# A minibinder on the surface of an E2 ubiquitin-conjugating enzyme

The surface this binder covers is the exposed face of a β-sheet in a eukaryotic E2 ubiquitin-conjugating enzyme, flanked by the enzyme's first helix and its C-terminal end. Every structure and outcome here reflects a prediction model's reading of the interface, and none comes from experiment.

Target sequence: MSTPARKRLMRDFKRLQQDPPAGISGAPHENNIMLWNAVIFGPDDTPWDGGTFKLTLQFTEDYPNKPPSVRFVSRMFHPNIYADGSICLDILQNQWSPIYDVAAILTSIQSLLCDPNPNSPANSEAARLFSENKREYNRKVREIVEQSWTAD

Starting binder, 93 residues: QSVEELRKELARLINVYAHFDPEQAKELREALKKSKSPEEFFRELWKILGEDDDDEDEDDDDDPVSPKRIRRYPRRFMKRLLRRAEKRYRRRQ

Computed backbone of the complex, before any changes:
């Protein structure tokens, strides 16, 4: 019998197939609907432009009552992204709502790339450069974009 | 210059696809590496991707997230990216 979490994830996947948000792609693993791979494209006309950032999402049977665990696989340099790829974002934490689906999660993370939250620093150097030396910040972001193009 | 820029663009698309299907991405990378011209790039990549476009195969599995359905999405996604890249290339001709 399919669980509520699994039924919701099937619905989330159908939405991504039928109506994909711009610059977002995601799919479950063939043998584990609770584990997804995703890619976020860097928004046009930003320092992130051209980037192809790989993520994983790990769900539990408490989804959609609890958020998934989301982690960048690609190396990142961003005020709200930890060195291990985990993300400091309110909707993945205290502001989660069951109304958010996989498309909404990935879209929110894409928006975070260009709109850092100064109240949730996860990378102090990135936060400092973003506020105090935007030219150097953008240079490091462009390095990250280029690194996203290479295979592992 | 534009040939090598196109090769790099296609390699980036294959790297995105690799996150979903690393085995077929390896095949695509090898085909791209052996190809010498834009016409070869697209021909060889389409041979690998387009010849598996049998969405109406004999699978009677009603599971909406069966392994076959999950594999079809990344492949269709890659085909969409490749079609856009080919259209851009041909407009510049």
């Amino acid at each position: 019998m399919s669980t509520p979490a699994r039924k919701r994830l099937m619905r989330d996947f159908k939405r991504l197939q039928q109506d994909p948000p711009a610059g977002i792609s995601g799919a479950p693993h063939e043998n584990n609907i609770m584990l997804w791979n995703a890619v976020i494209f860097g928004p046009d006309d930003t320092p992130w432009d051209g980037g192809t950032f790989k993520l994983t999402l790990q769900f539990t049977e408490d989804y959609p009552n609890k958020p998934p665990s989301v982690r960048f696989v690609s190396r990142m340099f961003h005020p709200n992204i930890y060195a291990d790829g985990s993300i400091c974002l309110d909707i993945l934490q205290n502001q989660w709502s069951p109304i958010y689906d996989v498309a909404a999660i990935l879209t929110s993370i894409q928006s975070l790339l260009c709109d850092p939250n100064p109240n949730s620093p996860a990378n102090s150097e990135a936060a400092r450069l973003f506020s105090e030396n935007k030219r150097e910040y953008n240079r490091k972001v462009r390095e990250i974009v280029e690194q996203s193009w290479t295979a592992d | 210059q534009s040939v090598e820029e196109l090769r790099k663009e296609l390699a980036r698309l294959i790297n995105v696809y690799a996150h979903f299907d690393p085995e077929q991405a390896k095949e695509l990378r090898e085909a791209l590496k052996k190809s010498k011209s834009p016409e070869e790039f697209f021909r060889e990549l389409w041979k690998i991707l387009g010849e598996d476009d049998d969405d109406e195969d004999e699978d009677d599995d009603d599971d909406p997230v069966s392994p076959k359905r999950i594999r079809r999405y990344p492949r269709r996604f890659m085909k969409r990216l490749l079609r856009r890249a080919e259209k851009r290339y041909r407009r510049r001709q």

Binder helix 1 lays V16, H19 and F20 across the sheet, while R12 and N15 reach the target's C-terminal end. A binder loop carrying P64 and V65 meets target M10, and helix 4 supplies I70, R71, Y73 and F77. Each variant is made from the incumbent, the best design so far, and compared with it. All mutations are in the binder.

1. With L6V+F77W, predicted binding worsens. Position 6 makes no lasting contact either way. W77 lies against target S25 and F41 as the phenylalanine does, but binder V16 loses F41, suggesting that the larger ring crowds it.

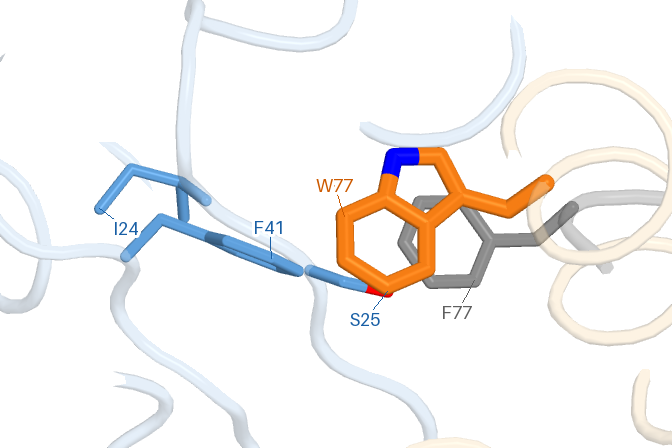
F77W beside target I24, S25 and F41, with the old side chain gray, the new one orange and target residues blue. The close-ups each come from a single predicted structure, whose polar contacts are dashed; some don't hold up in repeat predictions, and the text doesn't count them.

2. The binder bearing R12H+N15L+P64E is predicted to engage the target far less tightly than the incumbent. H12 keeps target W149 and adds a hydrogen bond to T52. L15 rests on target W149, T150 and A151 but lacks the amide that bonds to K54 and S148, and E64 leaves target M10. Either loss could outweigh the gains.

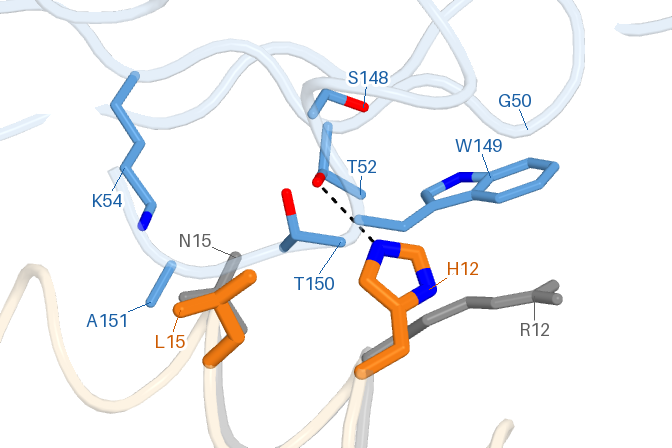
N15L and R12H near target T52, K54, S148 and W149.

3. H19F+V65T has a neutral influence on modelled binding. F19 gives up histidine's hydrogen bonds to the backbone of target A38 and L55 but fills much the same site, so aromatic packing may compensate. T65, branched like valine, keeps target M10 and I33.

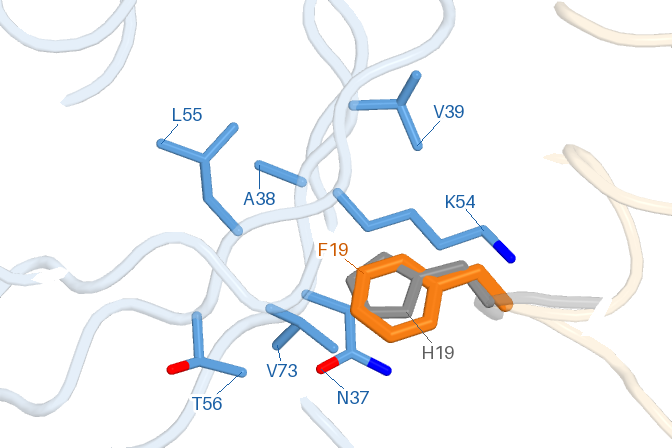
H19F among target N37, A38, K54 and L55.

4. H19F+R29Y+S37D gives a binder that is likely on par with the incumbent. F19 again trades hydrogen bonds for packing against target L55. Binder position 29 loses only a glancing contact with target A151, and position 37 stays clear of the interface.

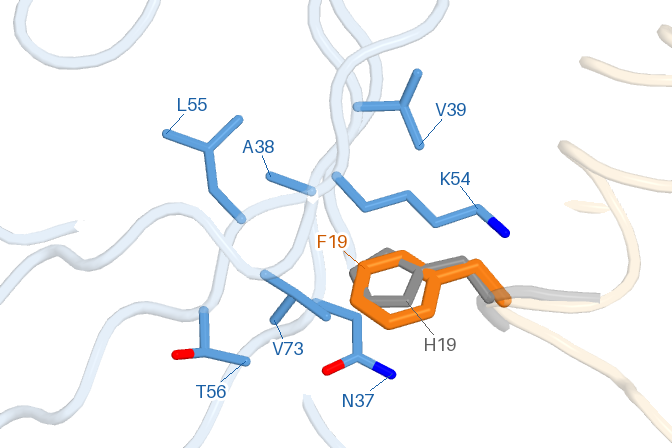
H19F against target N37, A38, K54 and L55.

5. For F20I+D63E+Y73W, the prediction is greatly weakened binding, and the model cannot place the binder reliably. In the incumbent, F20 spans target S25–A27 and N37–V39, while Y73 lies on F13, Q17 and A27 and hydrogen-bonds to S25. Both rings change at once, so their effects cannot be separated; D63 only grazes target M10.

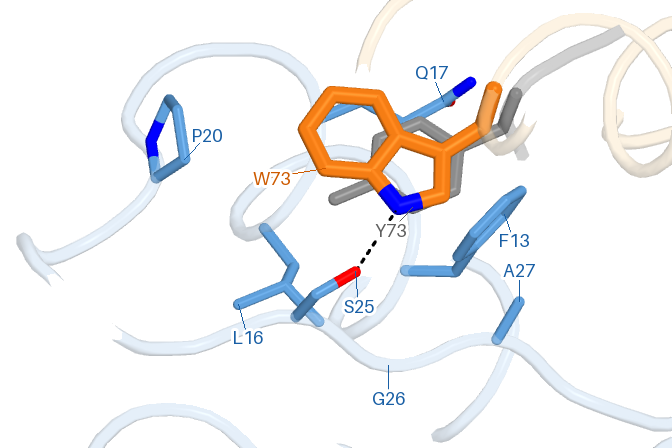
Y73W near target F13, Q17, S25 and A27.

6. With F20I+R29S installed, the binder is expected to be far inferior, again without a dependable binding mode. Since R29 is peripheral and its replacement is tolerated in variant 4, F20I is the likelier cause. Target G26 has no side chain, leaving a flat patch that a ring probably covers better than branched isoleucine.

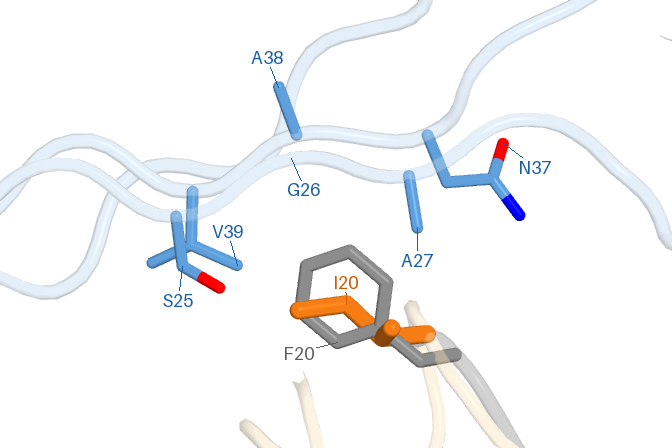
F20I over target S25–A27 and N37–V39.

7. Predicted binding with R12H+V16I+F20I worsens sharply, and no convincing complex forms. The mutations alter the residue on target W149 and enlarge the one on V39, F41 and T52, but losing binder F20 may be explanation enough.

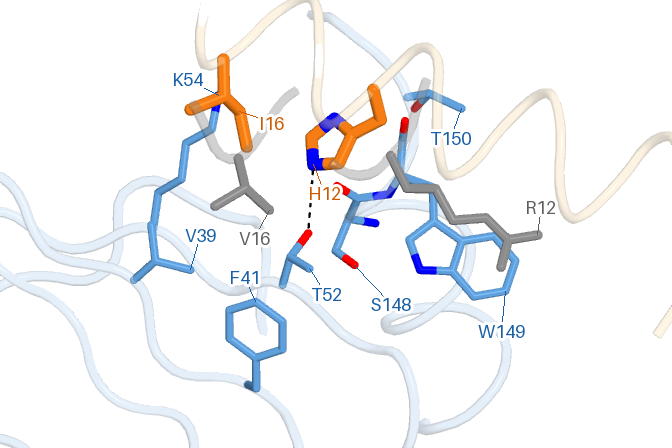
R12H and V16I near target V39, F41, T52 and W149.

8. The binder bearing F20I+V65P+Y73L is modelled as engaging the target much less tightly, with its placement unresolved. Aliphatic side chains replace both rings near target A27, the hydroxyl that bonds to S25 disappears, and proline constrains the binder loop. Hydrophobicity alone appears insufficient here.

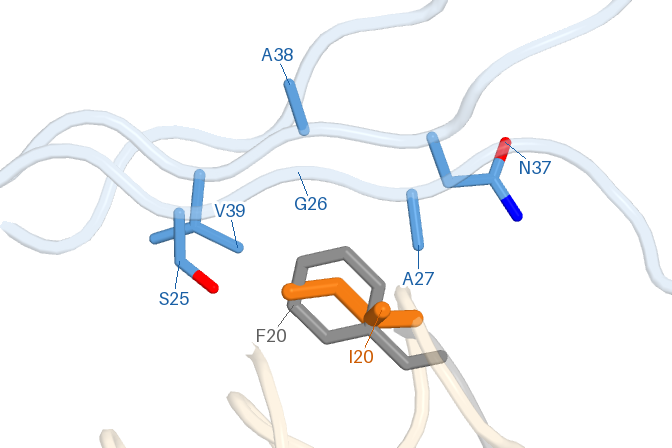
F20I facing target S25, G26, A27 and V39.

9. N15K+I70L+R71M strongly disfavors binding in the model, which finds no trustworthy arrangement. K15 would put a positive charge beside target K54, L70 reshapes the contact with target P28–E30, and M71 cannot form arginine's salt bridge to E30. Any of these could contribute.

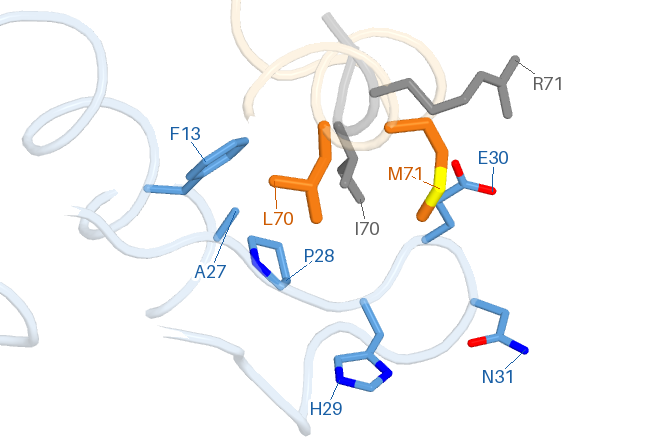
I70L and R71M near target P28, H29 and E30, laid onto the earlier design's pose.

10. V16A+E27R+F77W yields what is likely a better binder, and it becomes the incumbent. A16 withdraws from target V39 and F41, keeping T52, while W77 now reaches V39 as well as S25 and F41. Binder Y73 gains target L16, and position 27 stays outside the interface. The contrast with variant 1 suggests that alanine makes room for tryptophan, although no variant isolates the pair.

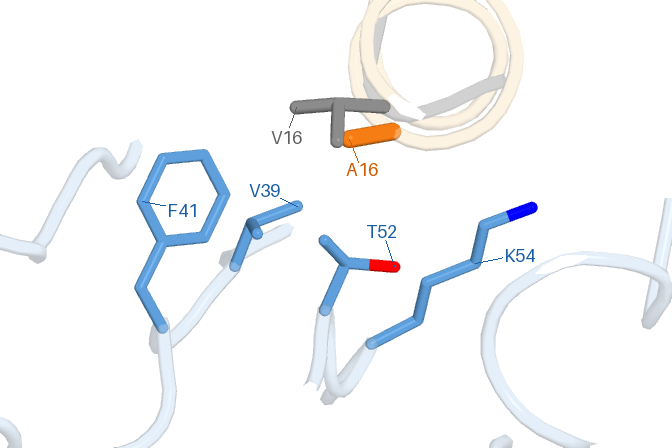
V16A beside target V39, F41, T52 and K54.

11. For R12G+A16W+V65I, computed binding is much weaker, with no reliable docking. Glycine removes the side chain resting on target W149 and tends to destabilize helices. W16 probably overfills the space that binder W77 now shares, while I65 is a milder change.

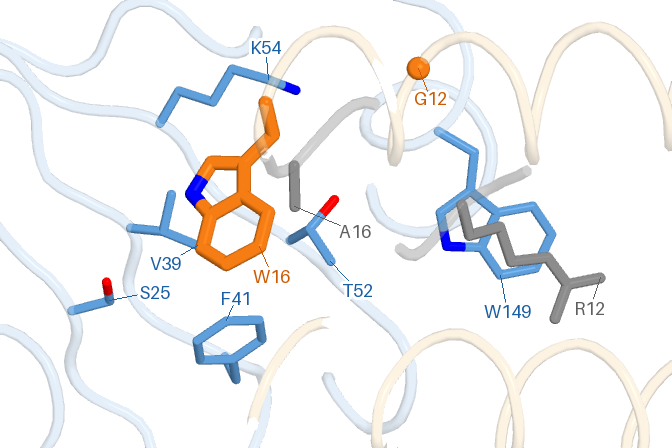
A16W and R12G near target V39, F41, T52 and W149.

12. With V65T+P74N installed, the binder is predicted to be superior, and it takes over as incumbent. T65 keeps target M10 and I33 and adds F13 and P28, while binder H19 recovers a hydrogen bond to target A38 lost in variant 10. N74, like the proline, only brushes target A27, but it may relax helix 4. V65T also appears in neutral variant 3, so it cannot be credited alone.

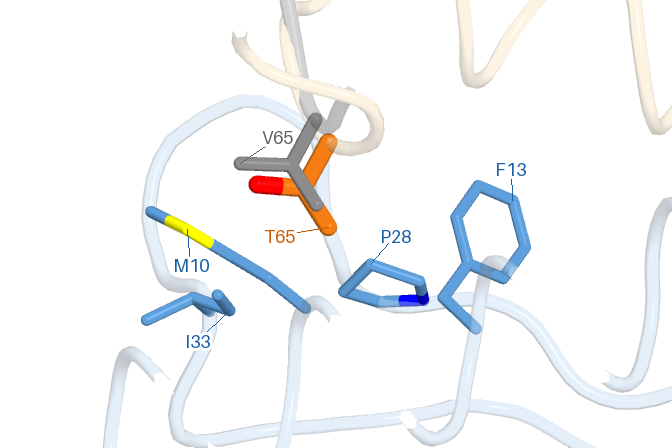
V65T among target M10, F13, P28 and I33.

13. With R12Y+F20S+D63I, modelled binding falls steeply and the binder's position becomes uncertain. Serine is too small to cover the patch around target G26 and V39, a plausible main cause. The changes beside target W149 and M10 cannot be judged separately.

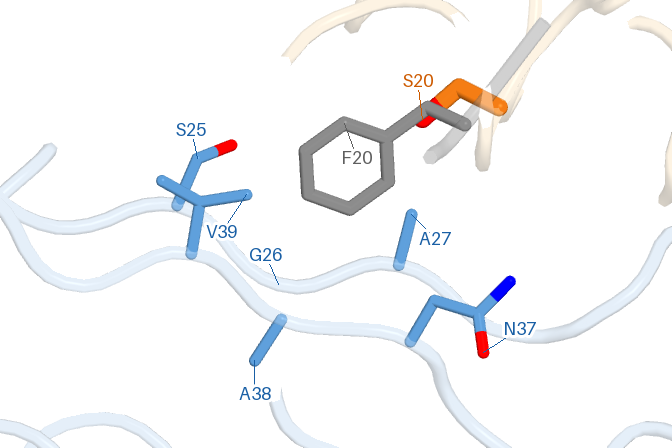
F20S over target S25–A27 and N37–V39, laid onto the earlier design's pose.

14. The binder bearing A16D+R71I+Y73A is expected to engage far less tightly, and no credible pose emerges. D16 brings a charge next to nonpolar target V39 and F41, I71 forfeits the salt bridge to E30, and A73 removes the ring lying on F13, L16 and Q17. Each looks costly.

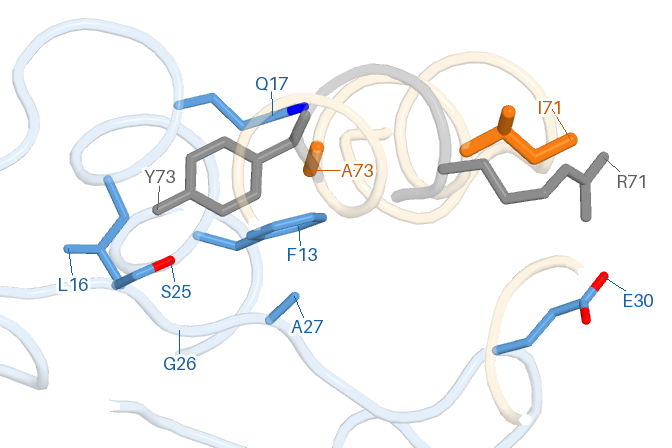
Y73A and R71I near target F13, L16, Q17 and E30.

15. H19V+R69N+W77E disfavors predicted binding. V19 retains only target N37 and K54, with neither histidine's hydrogen bonds nor phenylalanine's breadth. E77 hydrogen-bonds to target S25 but leaves V39 and F41, and position 69 remains marginal. Reduced coverage of the sheet is the likely cost.

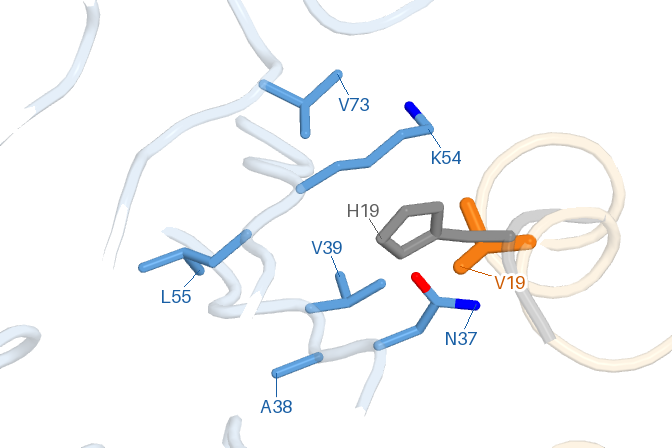
H19V near target N37, A38, K54 and L55.

16. A16L+R71E makes what is likely a poorer binder. The new leucine contacts target V39, F41 and T52, but binder H19 and W77 both lose V39, which again suggests crowding. E71 replaces the salt bridge with a like charge that scarcely reaches target E30.

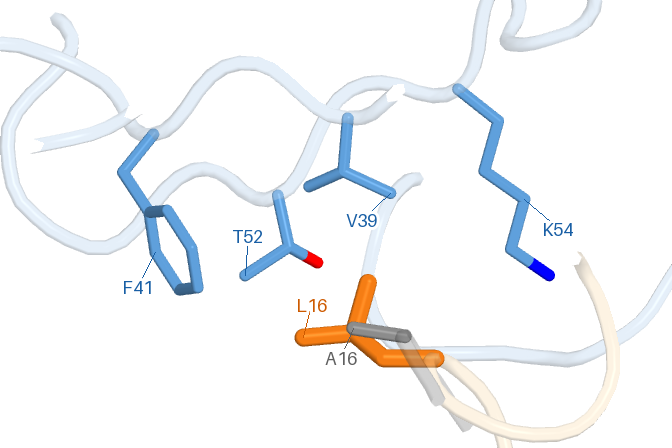
A16L against target V39, F41 and T52.

17. For H19F+I70N, the model calls binding greatly weakened. F19 sits much as before. N70 hydrogen-bonds to the backbone of target P28 but gives up isoleucine's packing on F13, P28 and E30, and binder T65 loses target M10. Since H19F is tolerated in variants 3 and 4, albeit on the starting design, I70N is the stronger suspect.

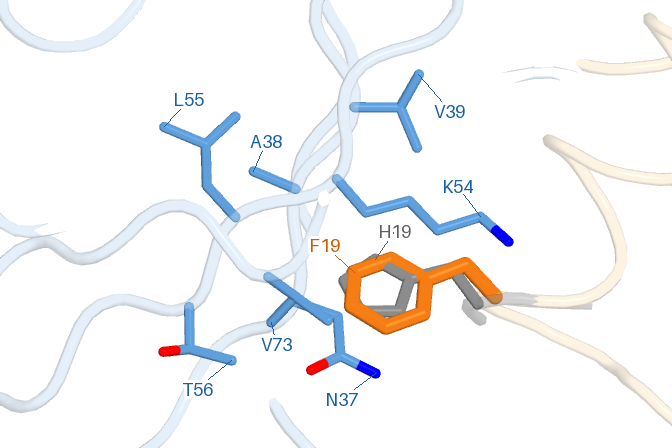
H19F beside target N37, V39, K54 and L55.

18. With R12H+F20R installed, the binder is predicted to be far inferior. H12 still rests on target W149. R20 hydrogen-bonds to target S25 and touches N37 but uncovers G26, A27, A38 and V39, and a polar bond probably cannot repay that loss.

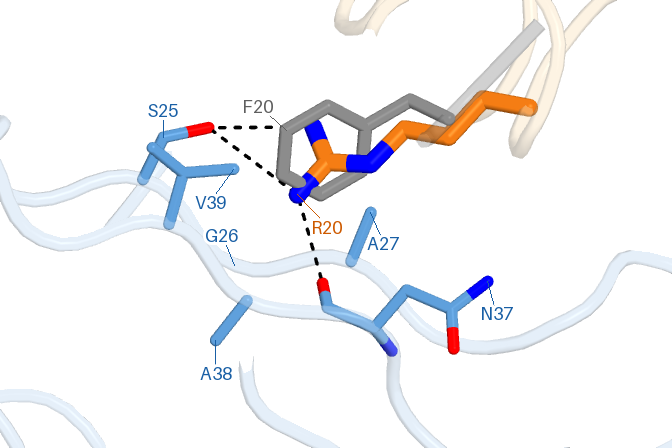
F20R over target S25–A27 and N37–V39.

The best design overall is variant 12, which carries V16A+E27R+V65T+P74N+F77W. It is predicted to bind better than the starting design, and its interface is modelled with confidence.

Final sequence: QSVEELRKELARLINAYAHFDPEQAKRLREALKKSKSPEEFFRELWKILGEDDDDEDEDDDDDPTSPKRIRRYNRRWMKRLLRRAEKRYRRRQ

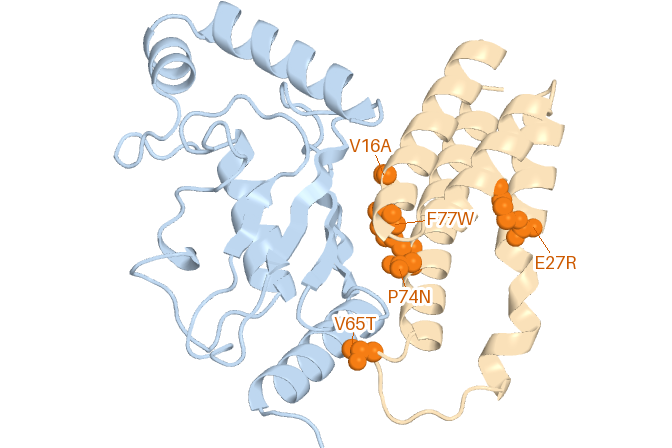
The final complex, with the target pale blue, the binder pale orange and side chains that differ from the start as orange spheres.

Against this target, the predictions favor broad coverage of the sheet by rings. Binder F20 belongs over target S25–A27 and N37–V39, and every variant replacing it fares far worse. Position 19 accepts histidine or phenylalanine beside target N37–V39 and K54. Tryptophan at 77 suits target V39 and F41 when paired with a small residue, alanine, at 16.

Around that core, the predictions favor nonpolar I70 on target F13 and P28, Y73 on the target's first helix with a hydrogen bond to S25, and positive R71 opposite E30. A small branched residue at 65 fits against target M10 and I33, while N15 bonds to target K54 and R12 rests on W149. These preferences are less certain, because they come from combined mutations. The changes to avoid are bulk or charge at 16, loss of the salt bridge, and polar replacements at 20, 70 or 77 that gain a hydrogen bond at the expense of packing.